# Editing a minibinder against Spore-associated protein A

The target was Spore-associated protein A from Actinoplanes: MAAAAAIATVVVDVAPASAGAYGCAGVAVDSDTITRGGRTLGWLTFYWDSASGDNCAVMVKNGDVLPGRVPMQVAIHQAEAPYRTVQDPGNYTWYAGPVKVDGRNKCVWANGHIDGVGGVIDDHCG

The starting design was a 64-residue minibinder: MKEIIESVEVLMIKKGKKRIFFFFIKLPGVPGYIVIKLKEEEGEKLLKFLKSQGIPVKEVEKNK

Predicted starting complex, target first:
Amino acid sequence: MAAAAAIATVVVDVAPASAGAYGCAGVAVDSDTITRGGRTLGWLTFYWDSASGDNCAVMVKNGDVLPGRVPMQVAIHQAEAPYRTVQDPGNYTWYAGPVKVDGRNKCVWANGHIDGVGGVIDDHCG
Amino acid sequence: MKEIIESVEVLMIKKGKKRIFFFFIKLPGVPGYIVIKLKEEEGEKLLKFLKSQGIPVKEVEKNK
Repeated sequence: MAAAAAIATVVVDVAPASAGAYGCAGVAVDSDTITRGGRTLGWLTFYWDSASGDNCAVMVKNGDVLPGRVPMQVAIHQAEAPYRTVQDPGNYTWYAGPVKVDGRNKCVWANGHIDGVGGVIDDHCG
Repeated sequence: MKEIIESVEVLMIKKGKKRIFFFFIKLPGVPGYIVIKLKEEEGEKLLKFLKSQGIPVKEVEKNK
């Protein structure tokens, strides 16, 4: 008889291969797809890295829709003290960012803009 | 006074029964956008004020 001894196996994530996306480490935990007229202009992606405690954001351009250099921005904000903001506005061929702030025990949000169209990631807390 | 703000885009994201407002404000000579996050009541007041000043505002609702 197979009495299931309930061995609670805690699944320990072996270093997932989600690191290194445009200079953001950790895991993508939210995104905003930026569209205009049914076409995707770019992606605003928001990361949490448990090793560093950082939140990180990046805006990546869809070069198939927007070739060449276009105005782009990504910014990241602590929603509570010390209220740090880091931003990267520019004219880019591929991506804006990375932008990072400490996200341990605080709410963090991000925003971006690409070729005149805005995107946002609302608060992630914790 | 009327040329202090070049353009405004406001993104509204629904959170339950209320919306969160994100104002993207372009000012002359400032790189990028100044972004202001407001709860619905404050966002509605700012939107009304901008419109009352004749500032064109592009309003976008997002389902995210």

The site lay mostly across the target's strands. The binder's Leu11, Ile13, Phe22, Phe24 and Val35 covered a patch that included the target's Trp109, Asn111, His113 and Gly118 to Val120. Around it, binder lysines paired with target aspartates, and a binder loop reached the target's Gln73 and Pro89.

All structures and binding effects described here were computed, not measured. Each round edited the baseline, meaning the best design up to that point.

## Round 1: Lys11 and Ser32

The variant with lysine in place of Leu11 and serine in place of Gly32 was predicted to bind less tightly than the baseline and was dropped. Leu11, on the first strand, had rested against the target's Gly118, Gly119 and Val120, while Gly32 in the loop grazed the target's Gln73 and Pro89. No reliable complex emerged. A charge may suit the leucine's nonpolar spot poorly, though the serine could also have contributed.

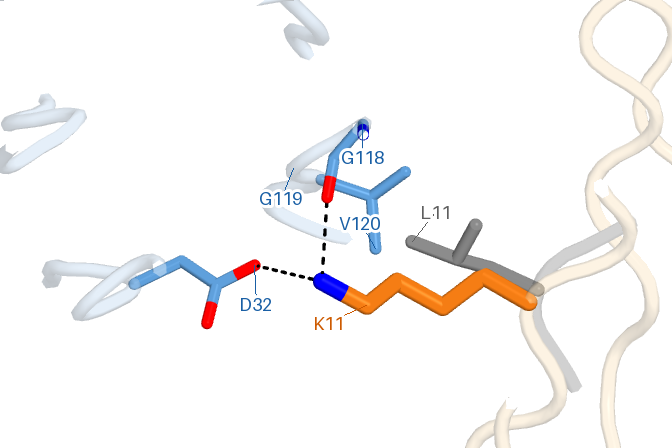
Lysine (orange) in place of Leu11 (gray), with the target's Gly118, Gly119 and Val120 (blue). In every panel, a dashed line is a polar contact in that particular model; some don't hold up in repeat predictions, and the text doesn't count them.

## Round 2: Ile31 and Ile57

Predicted affinity with isoleucine in place of both Pro31 and Val57 was essentially unchanged, so the baseline stayed. Ile31 settled against the target's Pro89, which the proline had only brushed. Position 57, on the fourth strand, made no lasting contact either way. A closer contact need not bring a gain.

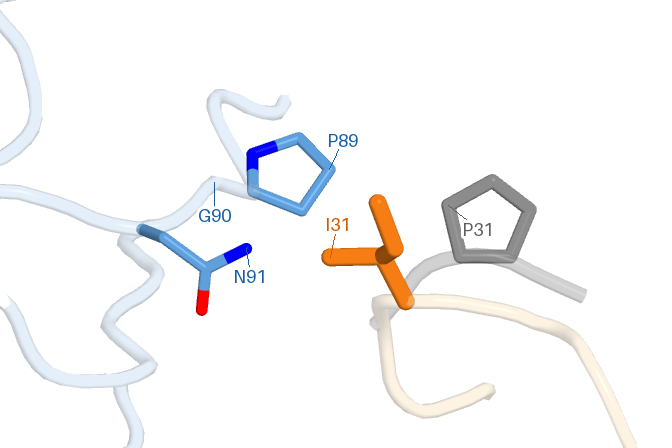
Isoleucine in place of Pro31, with the target's Pro89, Gly90 and Asn91.

## Round 3: Glu11 and Phe33

Glutamate in place of Leu11, with phenylalanine in place of Tyr33, seemed to hurt predicted binding badly, and neither was kept. Tyr33 had leaned on the target's His113 and hydrogen-bonded through its backbone to the target's Gln73. The variant could not be placed with confidence. Both charges at position 11 had now accompanied losses, suggesting a preference for a nonpolar side chain.

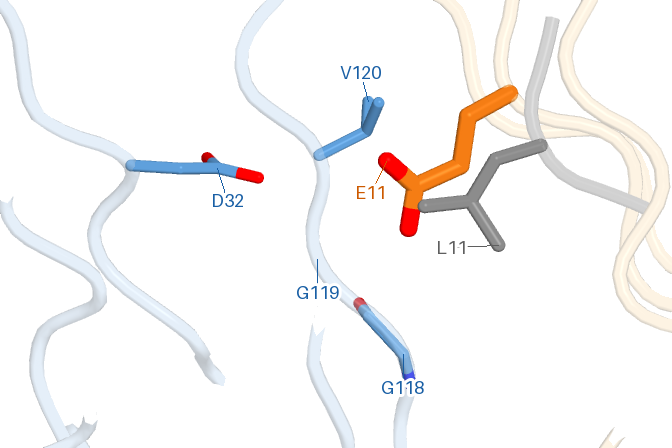
Glutamate in place of Leu11, with the target's Gly118, Gly119 and Val120.

## Round 4: Thr11 and Tyr64

With threonine in place of Leu11 and tyrosine in place of Lys64, binding was expected to be compromised, and the baseline held. The shorter threonine only grazed the target's Val120. At the binder's tail, tyrosine traded a salt bridge to the target's Asp30 and a hydrogen bond to its Ser31 backbone for glancing contacts. Either loss could explain the result.

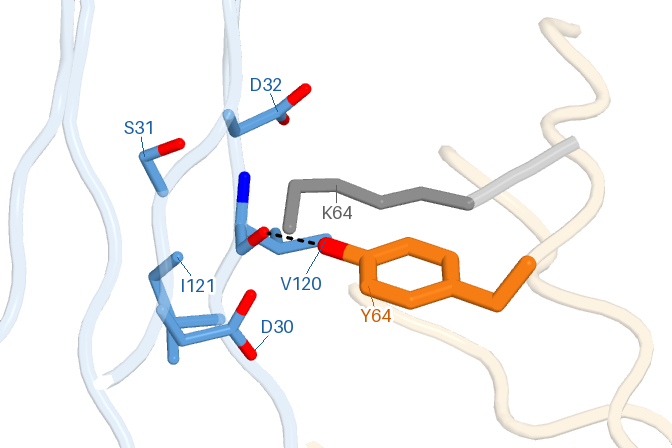
Tyrosine in place of Lys64, with the target's Asp30, Ser31 and Asp32.

## Round 5: Asn24, Ser33 and Gln35

The variant with asparagine in place of Phe24, serine in place of Tyr33 and glutamine in place of Val35 was predicted to bind far less tightly and was discarded. Phe24, on the second strand, had covered the target's Asn111, His113, Gly118 and Val120. Val35, on the third, had met the target's Trp109 and Asn111. No dependable arrangement was found, probably because three polar replacements removed much of the central packing.

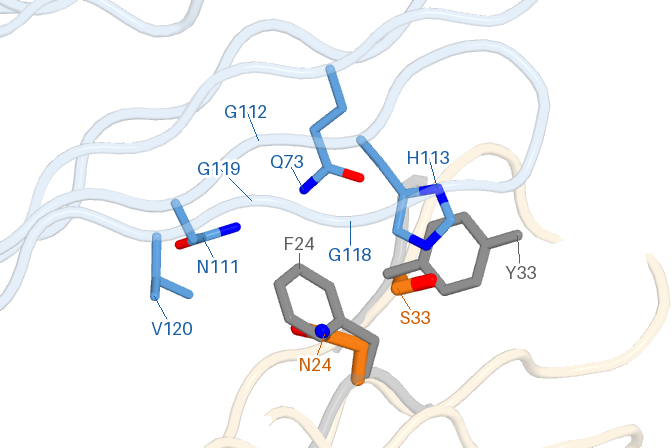
Asparagine in place of Phe24 and serine in place of Tyr33, overlaid on the earlier pose, with the target's Gln73, Asn111 and His113.

## Round 6: Leu13, Leu31 and Thr64

Predicted affinity improved with leucine in place of both Ile13 and Pro31 and threonine in place of Lys64, and this became the baseline. Leu31 lay against the target's Pro89 and Gly90, while position 13 shifted from the target's Val120 to its Asp122. Thr64 made no stable contact, so the tail's salt bridge appeared dispensable. Fuller loop packing may have helped, but no edit was tested alone.

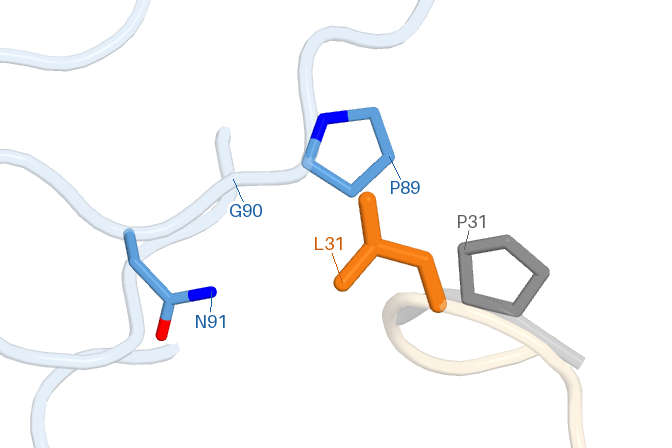
Leucine in place of Pro31, with the target's Pro89, Gly90 and Asn91.

## Round 7: Leu20 and Thr31

Leucine in place of Ile20, with threonine in place of Leu31, seemed to hurt modelled binding, and the pair was set aside. Position 20 skimmed the target's Asp122 before and after. Thr31 still met the target's Pro89 but no longer its Gly90, so the shorter side chain may have fitted the loop's contact less well.

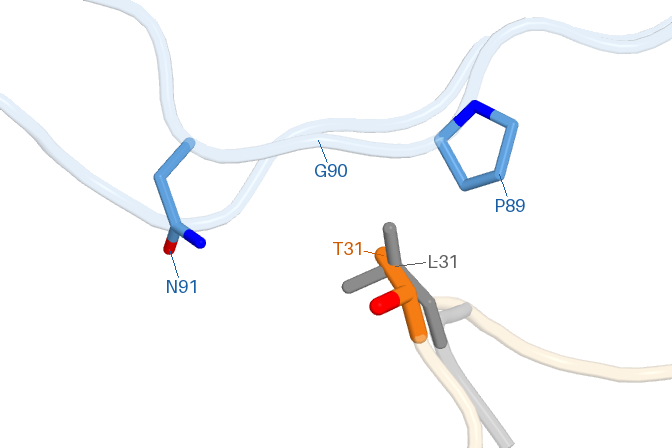
Threonine in place of Leu31, with the target's Pro89, Gly90 and Asn91.

## Round 8: His24 and Asn37

With histidine in place of Phe24 and asparagine in place of Lys37, binding was expected to suffer severely, and the baseline stood. Lys37, on the third strand, had lain along the target's Trp109 and formed salt bridges with its Asp122 and Asp123. Asparagine lacks that reach and charge, and histidine is more polar than phenylalanine. Either edit might explain why no convincing complex appeared.

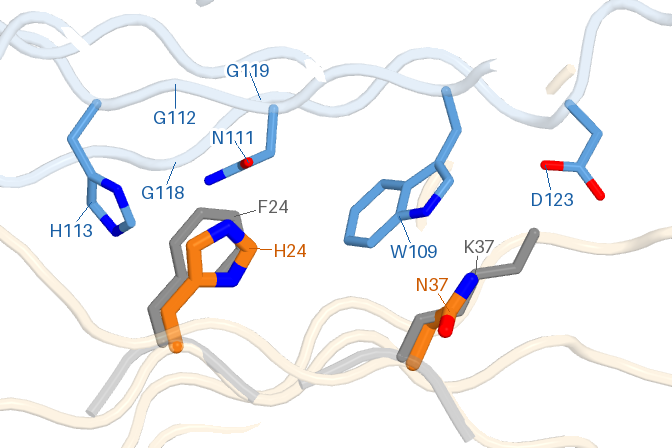
Histidine in place of Phe24 and asparagine in place of Lys37, with the target's Trp109, His113 and Asp123.

## Round 9: Leu9, Asn13 and His37

The variant with leucine in place of Glu9, asparagine in place of Leu13 and histidine in place of Lys37 was predicted to bind far more weakly and was not kept. Its placement was uncertain. Glu9, on the first strand, had hydrogen-bonded to the target's His113 and Gly118 backbone, which a leucine side chain cannot do. Histidine, being mostly neutral, probably also forfeited the salt bridges of Lys37.

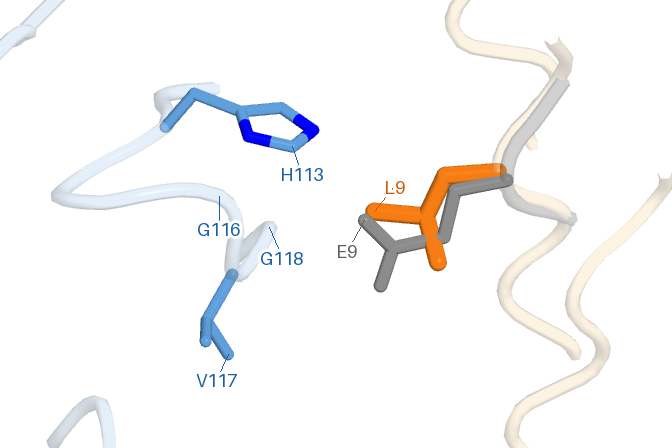
Leucine in place of Glu9, overlaid on the earlier pose, with the target's His113 and Gly118.

## Round 10: Trp9 and Ser62

Computed affinity fell sharply with tryptophan in place of Glu9 and serine in place of Lys62, leaving the baseline as it was. The edits removed the carboxylate that met the target's His113 and the fourth-strand charge that paired with its Asp32. Without a trustworthy structure, lost polar contacts could not be distinguished from crowding by the large ring.

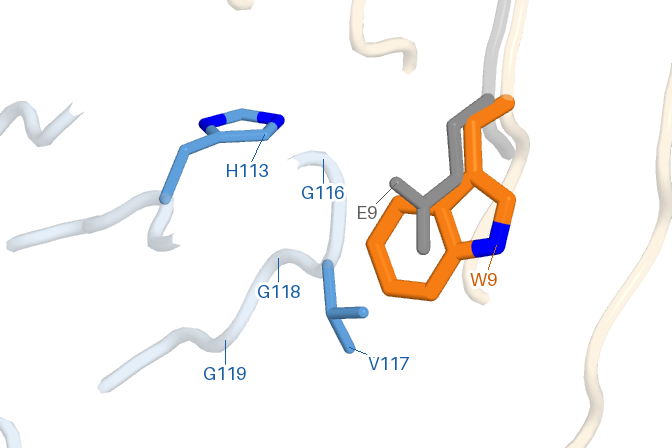
Tryptophan in place of Glu9, with the target's His113, Gly116 and Gly118.

## Round 11: Phe32 and Phe33

Phenylalanine in place of both Gly32 and Tyr33 seemed to hurt predicted binding greatly, and the variant was dropped. Phe32 pressed against the target's Pro89. Phe33 touched the target's Gln73 and His113, but its backbone hydrogen bond moved from Gln73 to the target's Gln87. Glycine permits backbone shapes that other residues resist, so replacing it may have strained the loop.

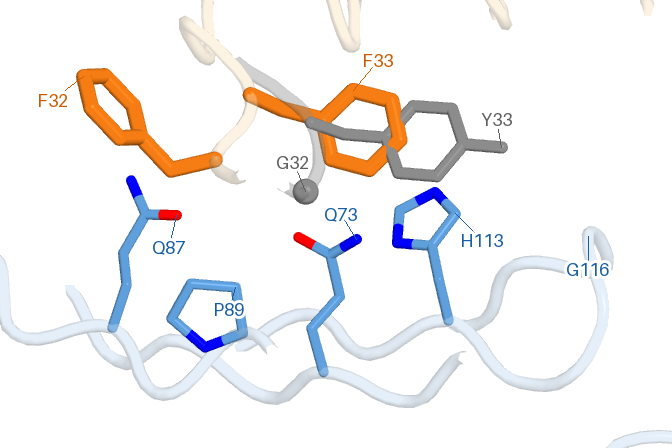
Phenylalanine in place of Gly32 and Tyr33, with the target's Gln73, Gln87, Pro89 and His113.

## Round 12: Phe33 and Val55

With phenylalanine in place of Tyr33 and valine in place of Ile55, binding was expected to improve, and both were carried forward. Phe33 kept the backbone bond to the target's Gln73 and the contact with its His113, and added packing against Gln73. Loop position 55 had no persistent contact, making Phe33 the likelier contributor, though unproven. In hindsight, the losses in rounds 3 and 11 probably came from the accompanying edits.

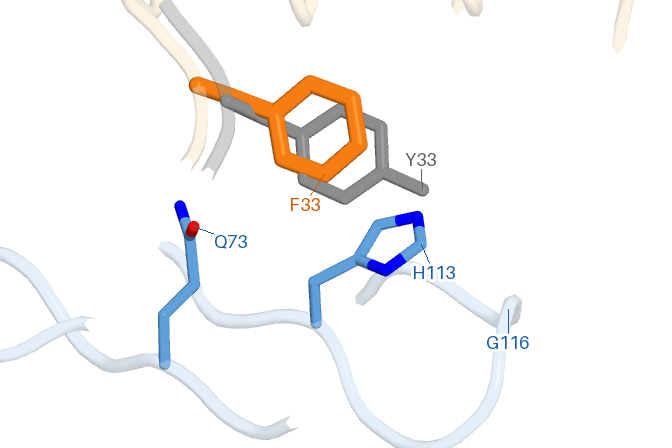
Phenylalanine in place of Tyr33, with the target's Gln73, His113 and Gly116.

## Round 13: Phe9 and Leu24

The variant with phenylalanine in place of Glu9 and leucine in place of Phe24 was predicted to bind much less tightly and was discarded. No clear binding mode emerged. Phe9 could not supply the hydrogen bond to the target's His113, and leucine lacked the broad ring that had spanned the target's Asn111, His113 and Val120. Hydrophobicity alone was apparently not enough.

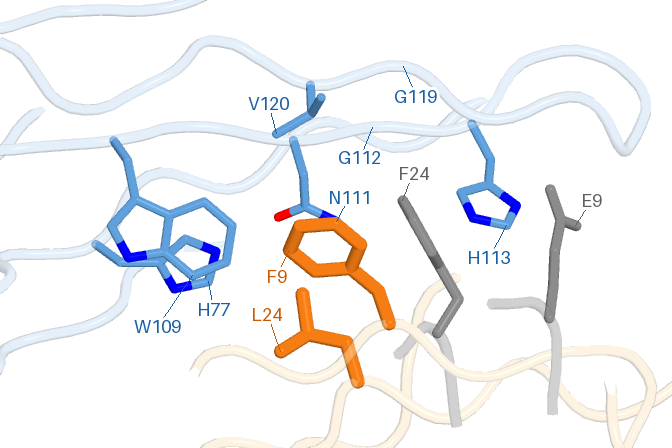
Phenylalanine in place of Glu9 and leucine in place of Phe24, with the target's Asn111, His113 and Val120.

## Round 14: Thr20, Leu22 and Ala35

Predicted affinity dropped steeply with threonine in place of Ile20, leucine in place of Phe22 and alanine in place of Val35, so the baseline remained. Phe22 and Val35 had both rested on the target's Trp109 from neighbouring strands, whereas Ile20 was peripheral. The variant's position was unresolved, but smaller side chains plausibly left that tryptophan poorly covered.

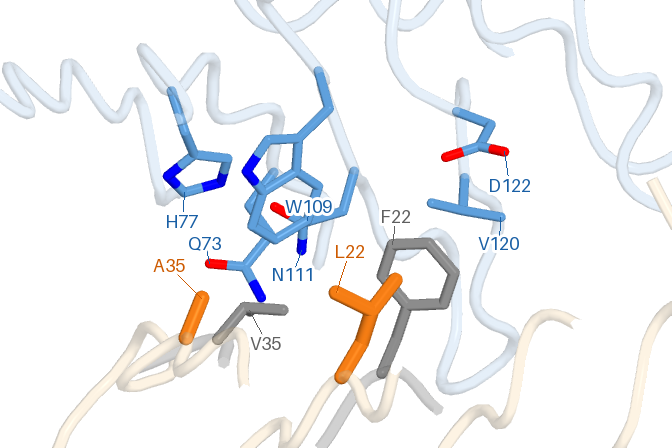
Leucine in place of Phe22 and alanine in place of Val35, with the target's Trp109, Asn111 and Val120.

## Round 15: Gln11, Pro32 and Tyr33

Glutamine in place of Leu11, proline in place of Gly32 and tyrosine in place of Phe33 together seemed to hurt computed binding severely, and none was retained. Gln11 exchanged the leucine's packing for a hydrogen bond to the target's Gly118 backbone. Pro32 met the target's Pro89, Tyr33 lost the packing against the target's Gln73, and Glu9 lost its bond to the target's His113. The result again suggested a need for leucine at 11 and glycine at 32.

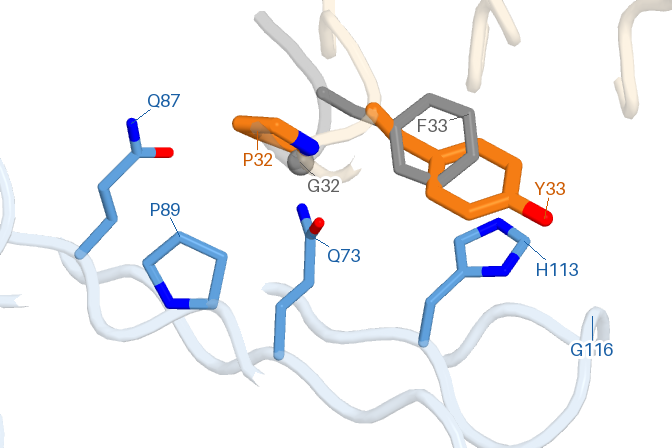
Proline in place of Gly32 and tyrosine in place of Phe33, with the target's Gln73, Pro89 and His113.

## Round 16: Lys7 and Glu31

With lysine in place of Ser7 and glutamate in place of Leu31, binding was expected to strengthen, and both entered the baseline. Position 7, on the first strand, made no lasting contact before or after, and Glu31 rested on the target's Pro89 as leucine had. The contacts did not explain the gain.

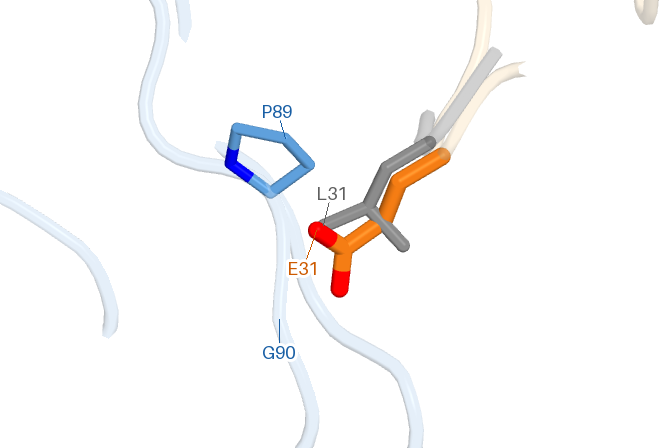
Glutamate in place of Leu31, with the target's Pro89 and Gly90.

## The resulting design

The best design overall came from round 16: MKEIIEKVEVLMLKKGKKRIFFFFIKLPGVEGFIVIKLKEEEGEKLLKFLKSQGVPVKEVEKNT

It carried Lys7, Leu13, Glu31, Phe33, Val55 and Thr64. Its interface was modelled with confidence, and it was predicted to bind far better than the starting design.

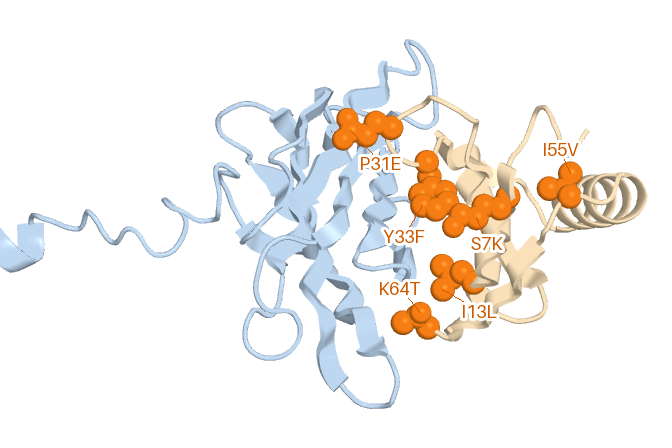
The whole complex, with the target pale blue, the binder pale orange and the changed side chains as orange spheres.

## What this target wants from a binder

The predictions favored a nonpolar centre on the binder's strands: Leu11 over the target's Gly118 to Val120, and Phe22, Phe24 and Val35 across its Trp109, Asn111, His113 and Val120. Around that centre they favored matched polar partners, with Glu9 at the target's His113, Lys15 at its Asp122, Lys37 at its Asp122 and Asp123, and Lys62 at its Asp32. In the binder's loop they favored glycine at 32, phenylalanine at 33, and leucine or glutamate at 31 against the target's Pro89.

They disfavored charged or polar residues at binder position 11, smaller or more polar ones in the centre, hydrophobic ones at 9, and the loss of Gly32 or Lys37. Because every round combined edits, each of these preferences remains an inference.